Scientist: The target is the replication protein A 70 kDa DNA-binding subunit-like protein from Schistocerca, possibly one domain of it: MSTFPAAEYTPPQPKLKICPVAKLSPYREVWVIKARVENKTIQLISNQKGEWRLFSVKLVDESGEIKATAFNQVCDKFYGLITEGREYFISQCKLKPENKRYSEVNHDYQMTFTNQTIVIPVTSPGETFT

The starting antibody Fv, numbered sequentially along each chain, is: VH: QVQLKQSDAELVKPGASVKISCKASGYTFTYYGMHWVKQKPEQGLDWIGYIDPDDGYTKYNEKFKDKVTLTADKSSSTASMHLNSLTSEDSAVYFCKRDRRSPDYWGQGTTLTVSS VL: DILMTQSHKFMSTSVGDRVSITCKASQDINNFLAWYQQKPGRSPKVLIYSASDRHTGVPDRFTGSGSGTDFTLTISNVQSEDLTDYFCQQTLEPPDTFGVGTKLELK

Predicted structure:
Amino acid sequence: MSTFPAAEYTPPQPKLKICPVAKLSPYREVWVIKARVENKTIQLISNQKGEWRLFSVKLVDESGEIKATAFNQVCDKFYGLITEGREYFISQCKLKPENKRYSEVNHDYQMTFTNQTIVIPVTSPGETFT
Amino acid sequence: QVQLKQSDAELVKPGASVKISCKASGYTFTYYGMHWVKQKPEQGLDWIGYIDPDDGYTKYNEKFKDKVTLTADKSSSTASMHLNSLTSEDSAVYFCKRDRRSPDYWGQGTTLTVSS
Amino acid sequence: DILMTQSHKFMSTSVGDRVSITCKASQDINNFLAWYQQKPGRSPKVLIYSASDRHTGVPDRFTGSGSGTDFTLTISNVQSEDLTDYFCQQTLEPPDTFGVGTKLELK
């Protein structure tokens, strides 16, 4: 009888542990969060600088919460992929300081979705990324 | 109360290596990143880098990536900065600083003198 | 990297005066600027974050203002303990960058 073909190379799994939302920082470039989406809103904004479209969400885990916003083309890309009340693995957002005067979230930073942002639905209760 | 206690001043010779430590207390060490900052007289502050003590992830200022190695020991709640191949340009006060801008916690500083 | 410029290395004043220390960013940093006080031999102490928000316990005589690229720390009714060093820092993005500082001296 014939032998099995040689096994294909399987690349190493990502080594990233799930980062608590409270610990997110612009100094950590490589991270993954596991977070529930809350307070999803969308706006069309028109002012002297022009027109743009945005949505914002609050991303929540056991450690805390963070505001995340998507603009224009990035808004169009992710708006339909992200459902309020659902949980996602999220990586590669850009982190910035939060403006505490106008923010309802308790975090020093906020996030912006980018074209590189990865959003993966959590499909199993308790699913991990390690 | 949150406290960052740094190791004592060091006097070292050119070409040597040194380790400066920062022991954290009053909070959960793995919940916050740690920054390191260099201060020379008349030259102000330079950000050296950042470490996440939970998994050892580091980000370095490009200016320092060949000079500095950051480590963290969870069991002793201690972050450490290792400087190699010391020259007189490395003489400075070095601070550890907990990540997050509010509240803002700094170590007391460690003076490093590199002298022949 | 975002450059932070404090154009006056030294400023002379008297107790009871009002003094303004300036800081300019090489690009628009919105309000993401902090002001620090540092006494000789001590670590920096934050006075102001987000350009104008006083840190807890900082006296009312310290006021931050500005946005975009031009920022000011104003000290009214200068006290003798205020005669020390002041730095700005941009907090928008890594790498952290700081002004070289302004030393406030007795006239």

Colleague: All structures and binding changes here come from computational predictions, not measurements.

Scientist: What does heavy D99E/S102K do? In CDR-H3, Asp99 grazes target Ser25, Tyr27 and Tyr109, and Ser102 grazes Asp108.

Colleague: The modelled interaction is essentially unchanged. Both longer side chains still only skim the target, so the starting design remains the incumbent.

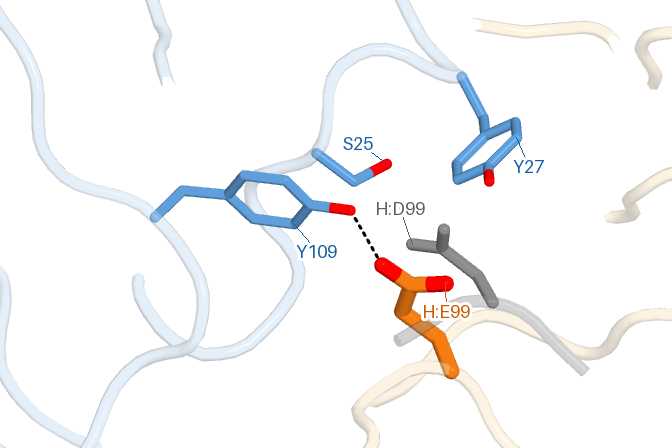
Heavy D99E near target Ser25, Tyr27 and Tyr109, with the old side chain gray, the new one orange and target residues blue. Here and below, any dashes link polar atoms that lie close in one sampled model; the text goes by what most predictions agree on, which may be fewer bonds.

Scientist: And heavy R100S/light F32E? Arg100 salt-bridges target Asp108 and hydrogen-bonds to the Ala22 backbone, while Phe32 rests on Pro97.

Colleague: The pair is predicted to be harmless, but isn't adopted. Ser100 loses both bonds, while Glu32 still meets Pro97. New packing of heavy Asp99 against target Tyr109 may compensate.

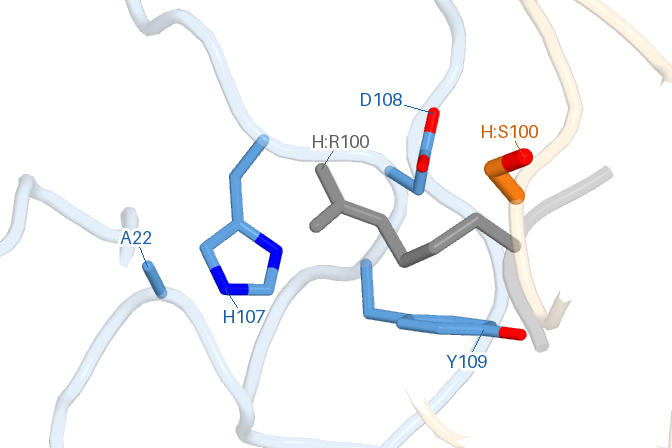
Heavy R100S with target Ala22, Asp108 and Tyr109.

Scientist: What about heavy R101K/light D53Q? Heavy Arg101 bonds to the target's Glu98 backbone, and light Asp53 pairs with the target's own Arg101.

Colleague: Predicted binding holds level. Lys101 makes a backbone hydrogen bond to target Asp108 instead, and Gln53 gives up the salt bridge, which seems dispensable.

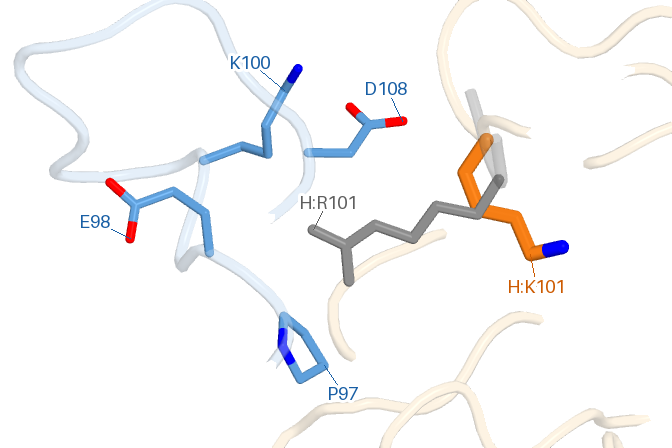
Heavy R101K with target Glu98 and Asp108.

Scientist: Take heavy Y50W/D99E. Tyr50 in CDR-H2 lies against target Tyr27, and Asp99 has only its glancing contacts.

Colleague: The modelled interaction gets stronger, making this the incumbent. Trp50 spreads across target Ser25, Tyr27 and Arg28, while Glu99 hydrogen-bonds to Ser25 and Tyr109. Glu99 made no such bonds in the earlier candidate, so the larger ring may help seat it, though neither change appears alone.

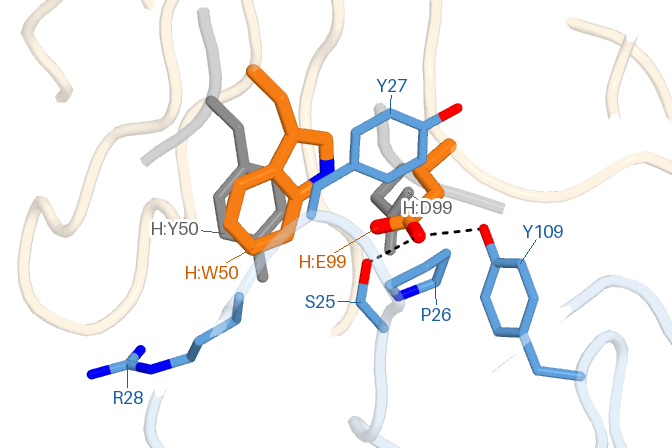
Heavy Y50W/D99E with target Ser25, Tyr27, Arg28 and Tyr109.

Scientist: How does heavy Y57F/light T91I compare? Tyr57 leans on target Arg28, and Thr91 in CDR-L3 brushes Pro97.

Colleague: It is predicted to be neutral. Phe57 keeps the Arg28 contact without a hydroxyl. Ile91 settles against Pro97, but that extra nonpolar contact apparently adds little.

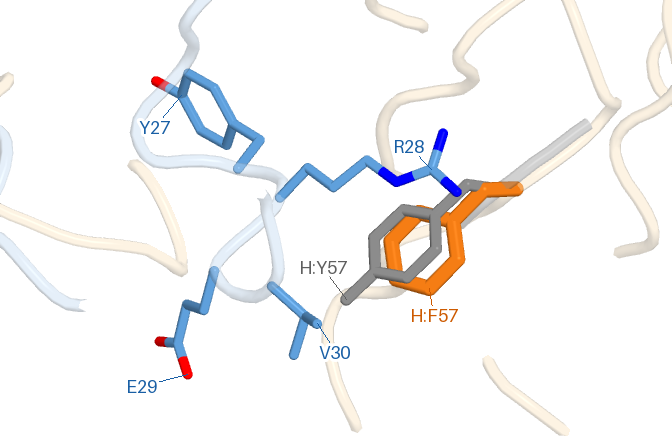
Heavy Y57F with target Arg28 and Glu29.

Scientist: And heavy D52G/light T91H? Asp52 forms salt bridges with target Lys23 and Arg28, and Thr91 is still just within reach of Pro97.

Colleague: This candidate is predicted to impair binding. Gly52 loses both bridges, although heavy Asp54 picks up Arg28. His91 packs against Pro97, while light Phe32 leaves Lys96. Stripping the side chain from between two positive charges is a plausible cause, but His91 could contribute.

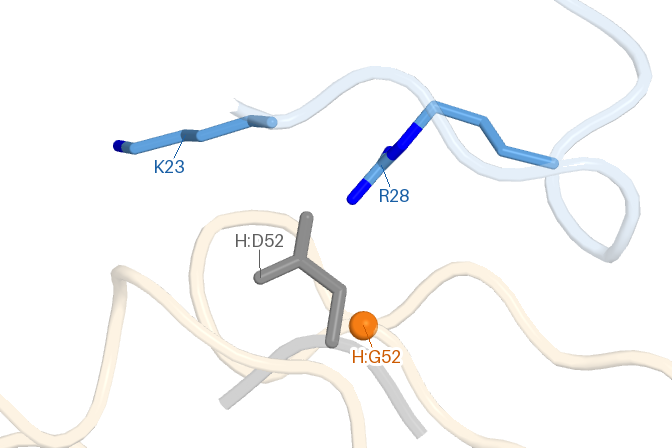
Heavy D52G with target Lys23 and Arg28.

Scientist: What happens with light T91D/L92S? Thr91 skims target Pro97, and Leu92 skims both Lys96 and Pro97.

Colleague: Together they are predicted to improve binding, and both join the incumbent. Asp91 sits against Pro97, Ser92 hydrogen-bonds to Lys96 through backbone and side chain, and light Glu93 gains a salt bridge to Lys96. A more polar, acidic loop probably suits that lysine.

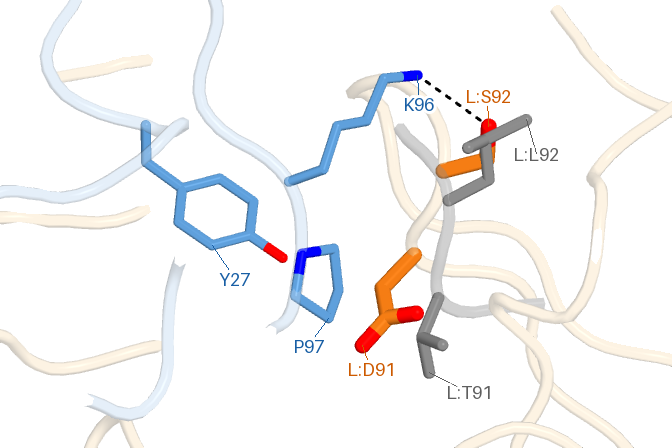
Light T91D/L92S with target Lys96 and Pro97.

Scientist: Consider heavy D55S/light D96R. Asp55 pairs with target Arg28, and Asp96 both hydrogen-bonds to and packs against Tyr27.

Colleague: The modelled interaction gets much weaker. Ser55 loses the salt bridge, and Arg96 keeps only a backbone hydrogen bond to Tyr27. Heavy Trp50, Lys59 and Glu99 also lose some packing. A long, positive side chain may disrupt the fit around Tyr27, on top of the lost charge pair.

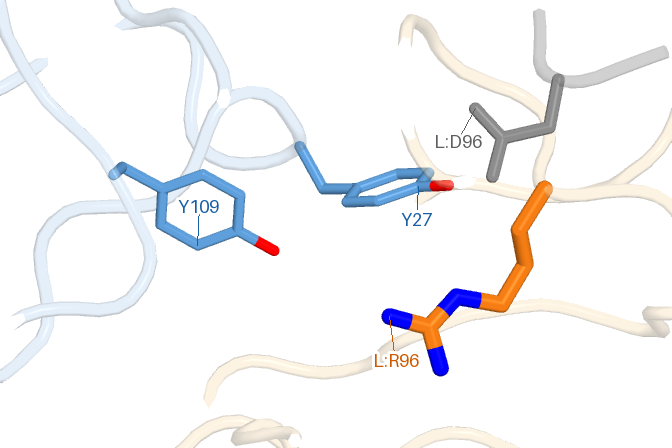
Light D96R with target Tyr27 and Tyr109.

Scientist: What of light D53Y/D96F? Asp53 now only grazes target Asn99, Lys100 and Arg101, while Asp96 holds Tyr27.

Colleague: That is predicted to be very harmful. Tyr53 lies against Lys100 and Arg101, and Phe96 touches Tyr27 without the hydrogen bond. Heavy-chain contacts with target Leu24 and Glu29 also go. Both candidates replacing Asp96 suffer badly, suggesting that its small, polar side chain matters, though each carries another change.

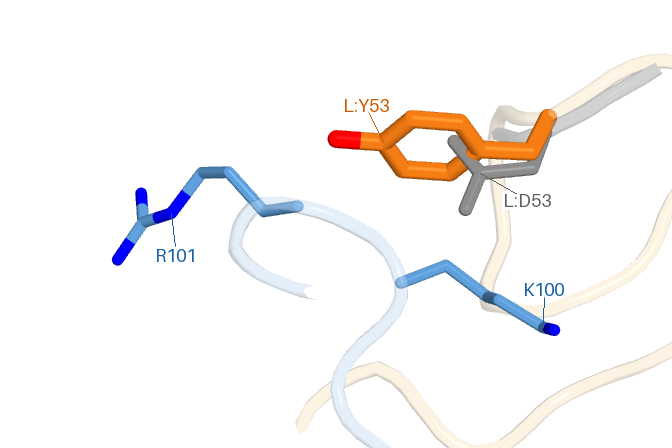
Light D53Y with target Lys100 and Arg101, the old binder overlaid on the new pose.

Scientist: And light Y49H/P94L? Framework Tyr49 contacts target Lys100, and Pro94 rests on Tyr27.

Colleague: There is little predicted difference. His49 makes no consistent contact, while Leu94 preserves the Tyr27 packing. The Lys100 contact looks expendable.

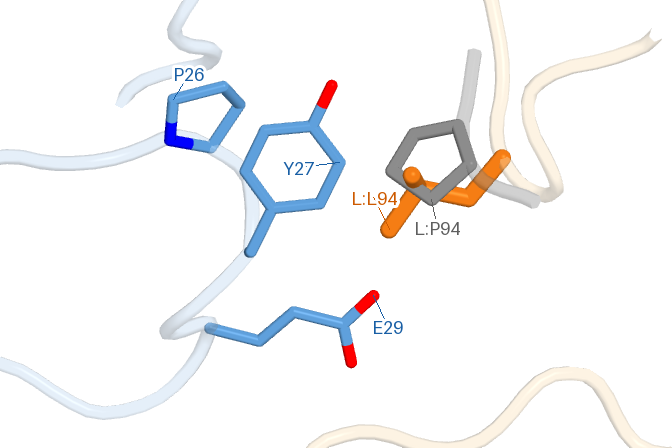
Light P94L with target Pro26 and Tyr27.

Scientist: How about heavy D52S/Y57R? Asp52 bridges target Lys23 and Arg28, while Tyr57 packs against Arg28 and bonds to the Glu29 backbone.

Colleague: The modelled interaction stays about as strong. Ser52 hydrogen-bonds to Arg28, which glycine's missing side chain could not, so a polar group may suffice there. Arg57 brings positive charge close to Arg28, and the contacts don't explain why that is tolerated.

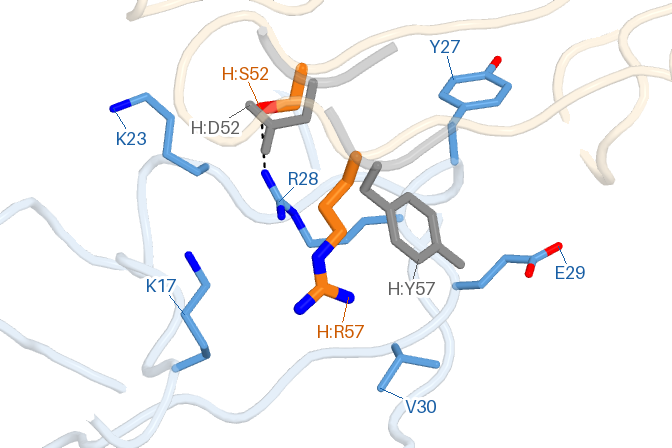
Heavy D52S/Y57R with target Lys23, Arg28 and Glu29.

Scientist: What comes of heavy T30E/S102Y? Thr30 in CDR-H1 bonds to target Lys23 through its backbone, and Ser102 brushes Lys100.

Colleague: Predicted binding hardly moves. Glu30 keeps that bond, which needs no particular side chain, and Tyr102 remains at the fringe.

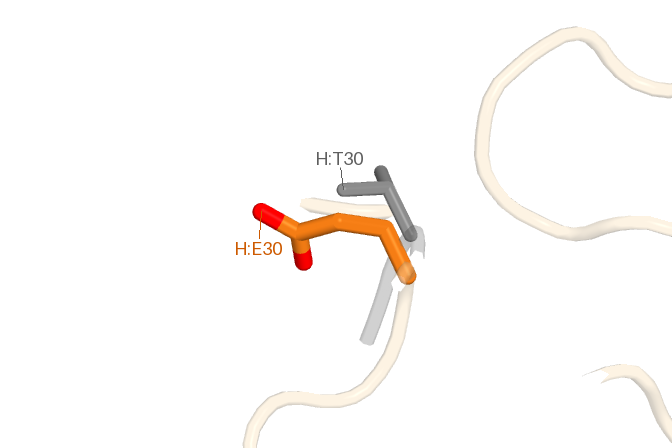
Heavy T30E, with no target residue close enough to be drawn.

Scientist: And heavy S102R/light D53V? Both old residues sit loosely by target Lys100, with Asp53 also near Asn99 and Arg101.

Colleague: They are predicted to be harmless, with no gain. Arg102 bonds to the Lys100 backbone and salt-bridges Asp108, and Val53 packs against target Arg101. These peripheral contacts may be too exposed to water to add much.

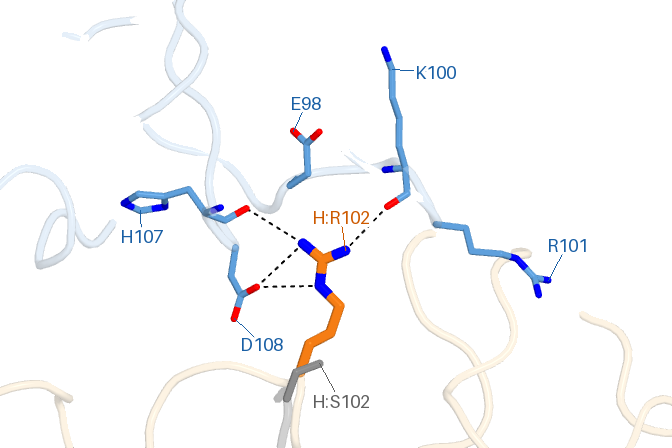
Heavy S102R with target Lys100 and Asp108.

Scientist: What does light N31T/S50H do? Asn31 lightly touches target Asn99, and Ser50 grazes Glu98 and Asn99.

Colleague: It weakens the modelled interaction. Both new residues remain marginal, but light Asp91 loses Pro97 and Ser92 loses its bonds to Lys96. The harm is probably indirect, through a shift of CDR-L3 relative to the target.

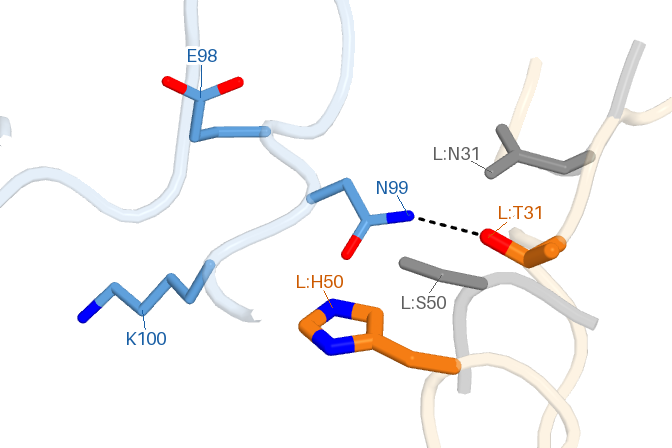
Light N31T/S50H with target Glu98, Asn99 and Lys100.

Scientist: Take heavy D52E/K59Y. Asp52 pairs with target Lys23 and Arg28, while Lys59 packs against Tyr27 and salt-bridges Glu29.

Colleague: The predicted effect is negligible. Glu52 keeps only the Lys23 bridge, and Tyr59 packs against Tyr27 and Glu29 without a charge pair. A new bridge from heavy Asp54 to Lys23 may offset the losses.

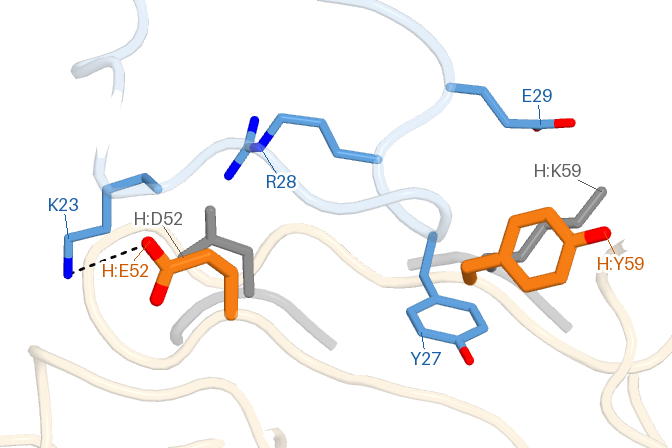
Heavy D52E/K59Y with target Lys23, Tyr27, Arg28 and Glu29.

Scientist: And heavy Y57T/K59R? Tyr57 contacts target Arg28 and the Glu29 backbone, and Lys59 holds Tyr27 and Glu29.

Colleague: This pair is predicted to be helpful and becomes the incumbent. Thr57 hydrogen-bonds to Arg28. Arg59 retains the packing and the Glu29 salt bridge, and also bonds to the Pro26 backbone. Arginine's broad, charged tip can serve several partners, perhaps with more room beside the smaller threonine, but the two contributions can't be separated.

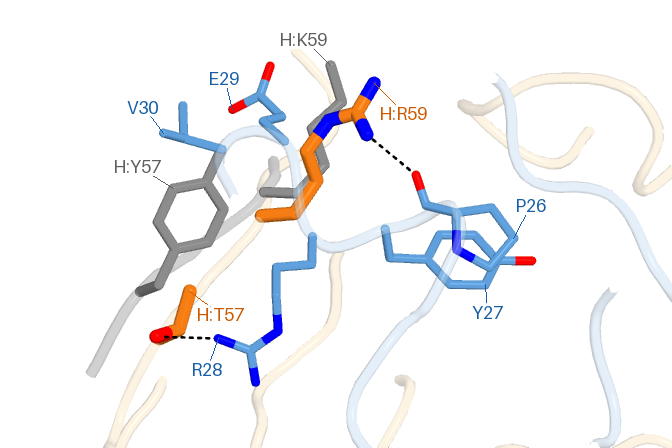
Heavy Y57T/K59R with target Pro26, Tyr27, Arg28 and Glu29.

Scientist: Which design is best overall?

Colleague: The one carrying heavy Y50W/Y57T/K59R/D99E and light T91D/L92S, which is predicted to bind far better than the starting design: VH: QVQLKQSDAELVKPGASVKISCKASGYTFTYYGMHWVKQKPEQGLDWIGWIDPDDGTTRYNEKFKDKVTLTADKSSSTASMHLNSLTSEDSAVYFCKRERRSPDYWGQGTTLTVSS VL: DILMTQSHKFMSTSVGDRVSITCKASQDINNFLAWYQQKPGRSPKVLIYSASDRHTGVPDRFTGSGSGTDFTLTISNVQSEDLTDYFCQQDSEPPDTFGVGTKLELK

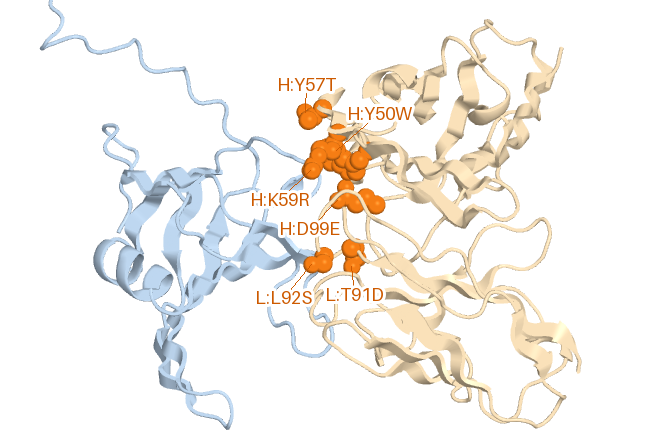
The final complex, with the target pale blue, the binder pale orange and side chains that differ from the start as orange spheres.

Scientist: So what does this target want from a binder?

Colleague: The predictions favor enclosing target Tyr27 with heavy His35, Trp47, Trp50 and Arg59 and light Pro94, with light Asp96 supplying a hydrogen bond. Heavy Glu99 reaches target Ser25 and Tyr109, and heavy Arg59 also engages Pro26 and Glu29. Target Lys23 and Arg28 suit acidic or small polar side chains at heavy 52, 54, 55 and 57. Target Lys94, Lys96 and Pro97 suit the polar, acidic stretch of light Asp91, Ser92 and Glu93.

Since the changes come in pairs, the cautions are tentative. The predictions argue against bulky or positive residues at light 96, glycine at heavy 52, and nearby changes that pull CDR-L3 off target Lys96. Extra contacts around target Lys100 and Arg101 bring no predicted gain.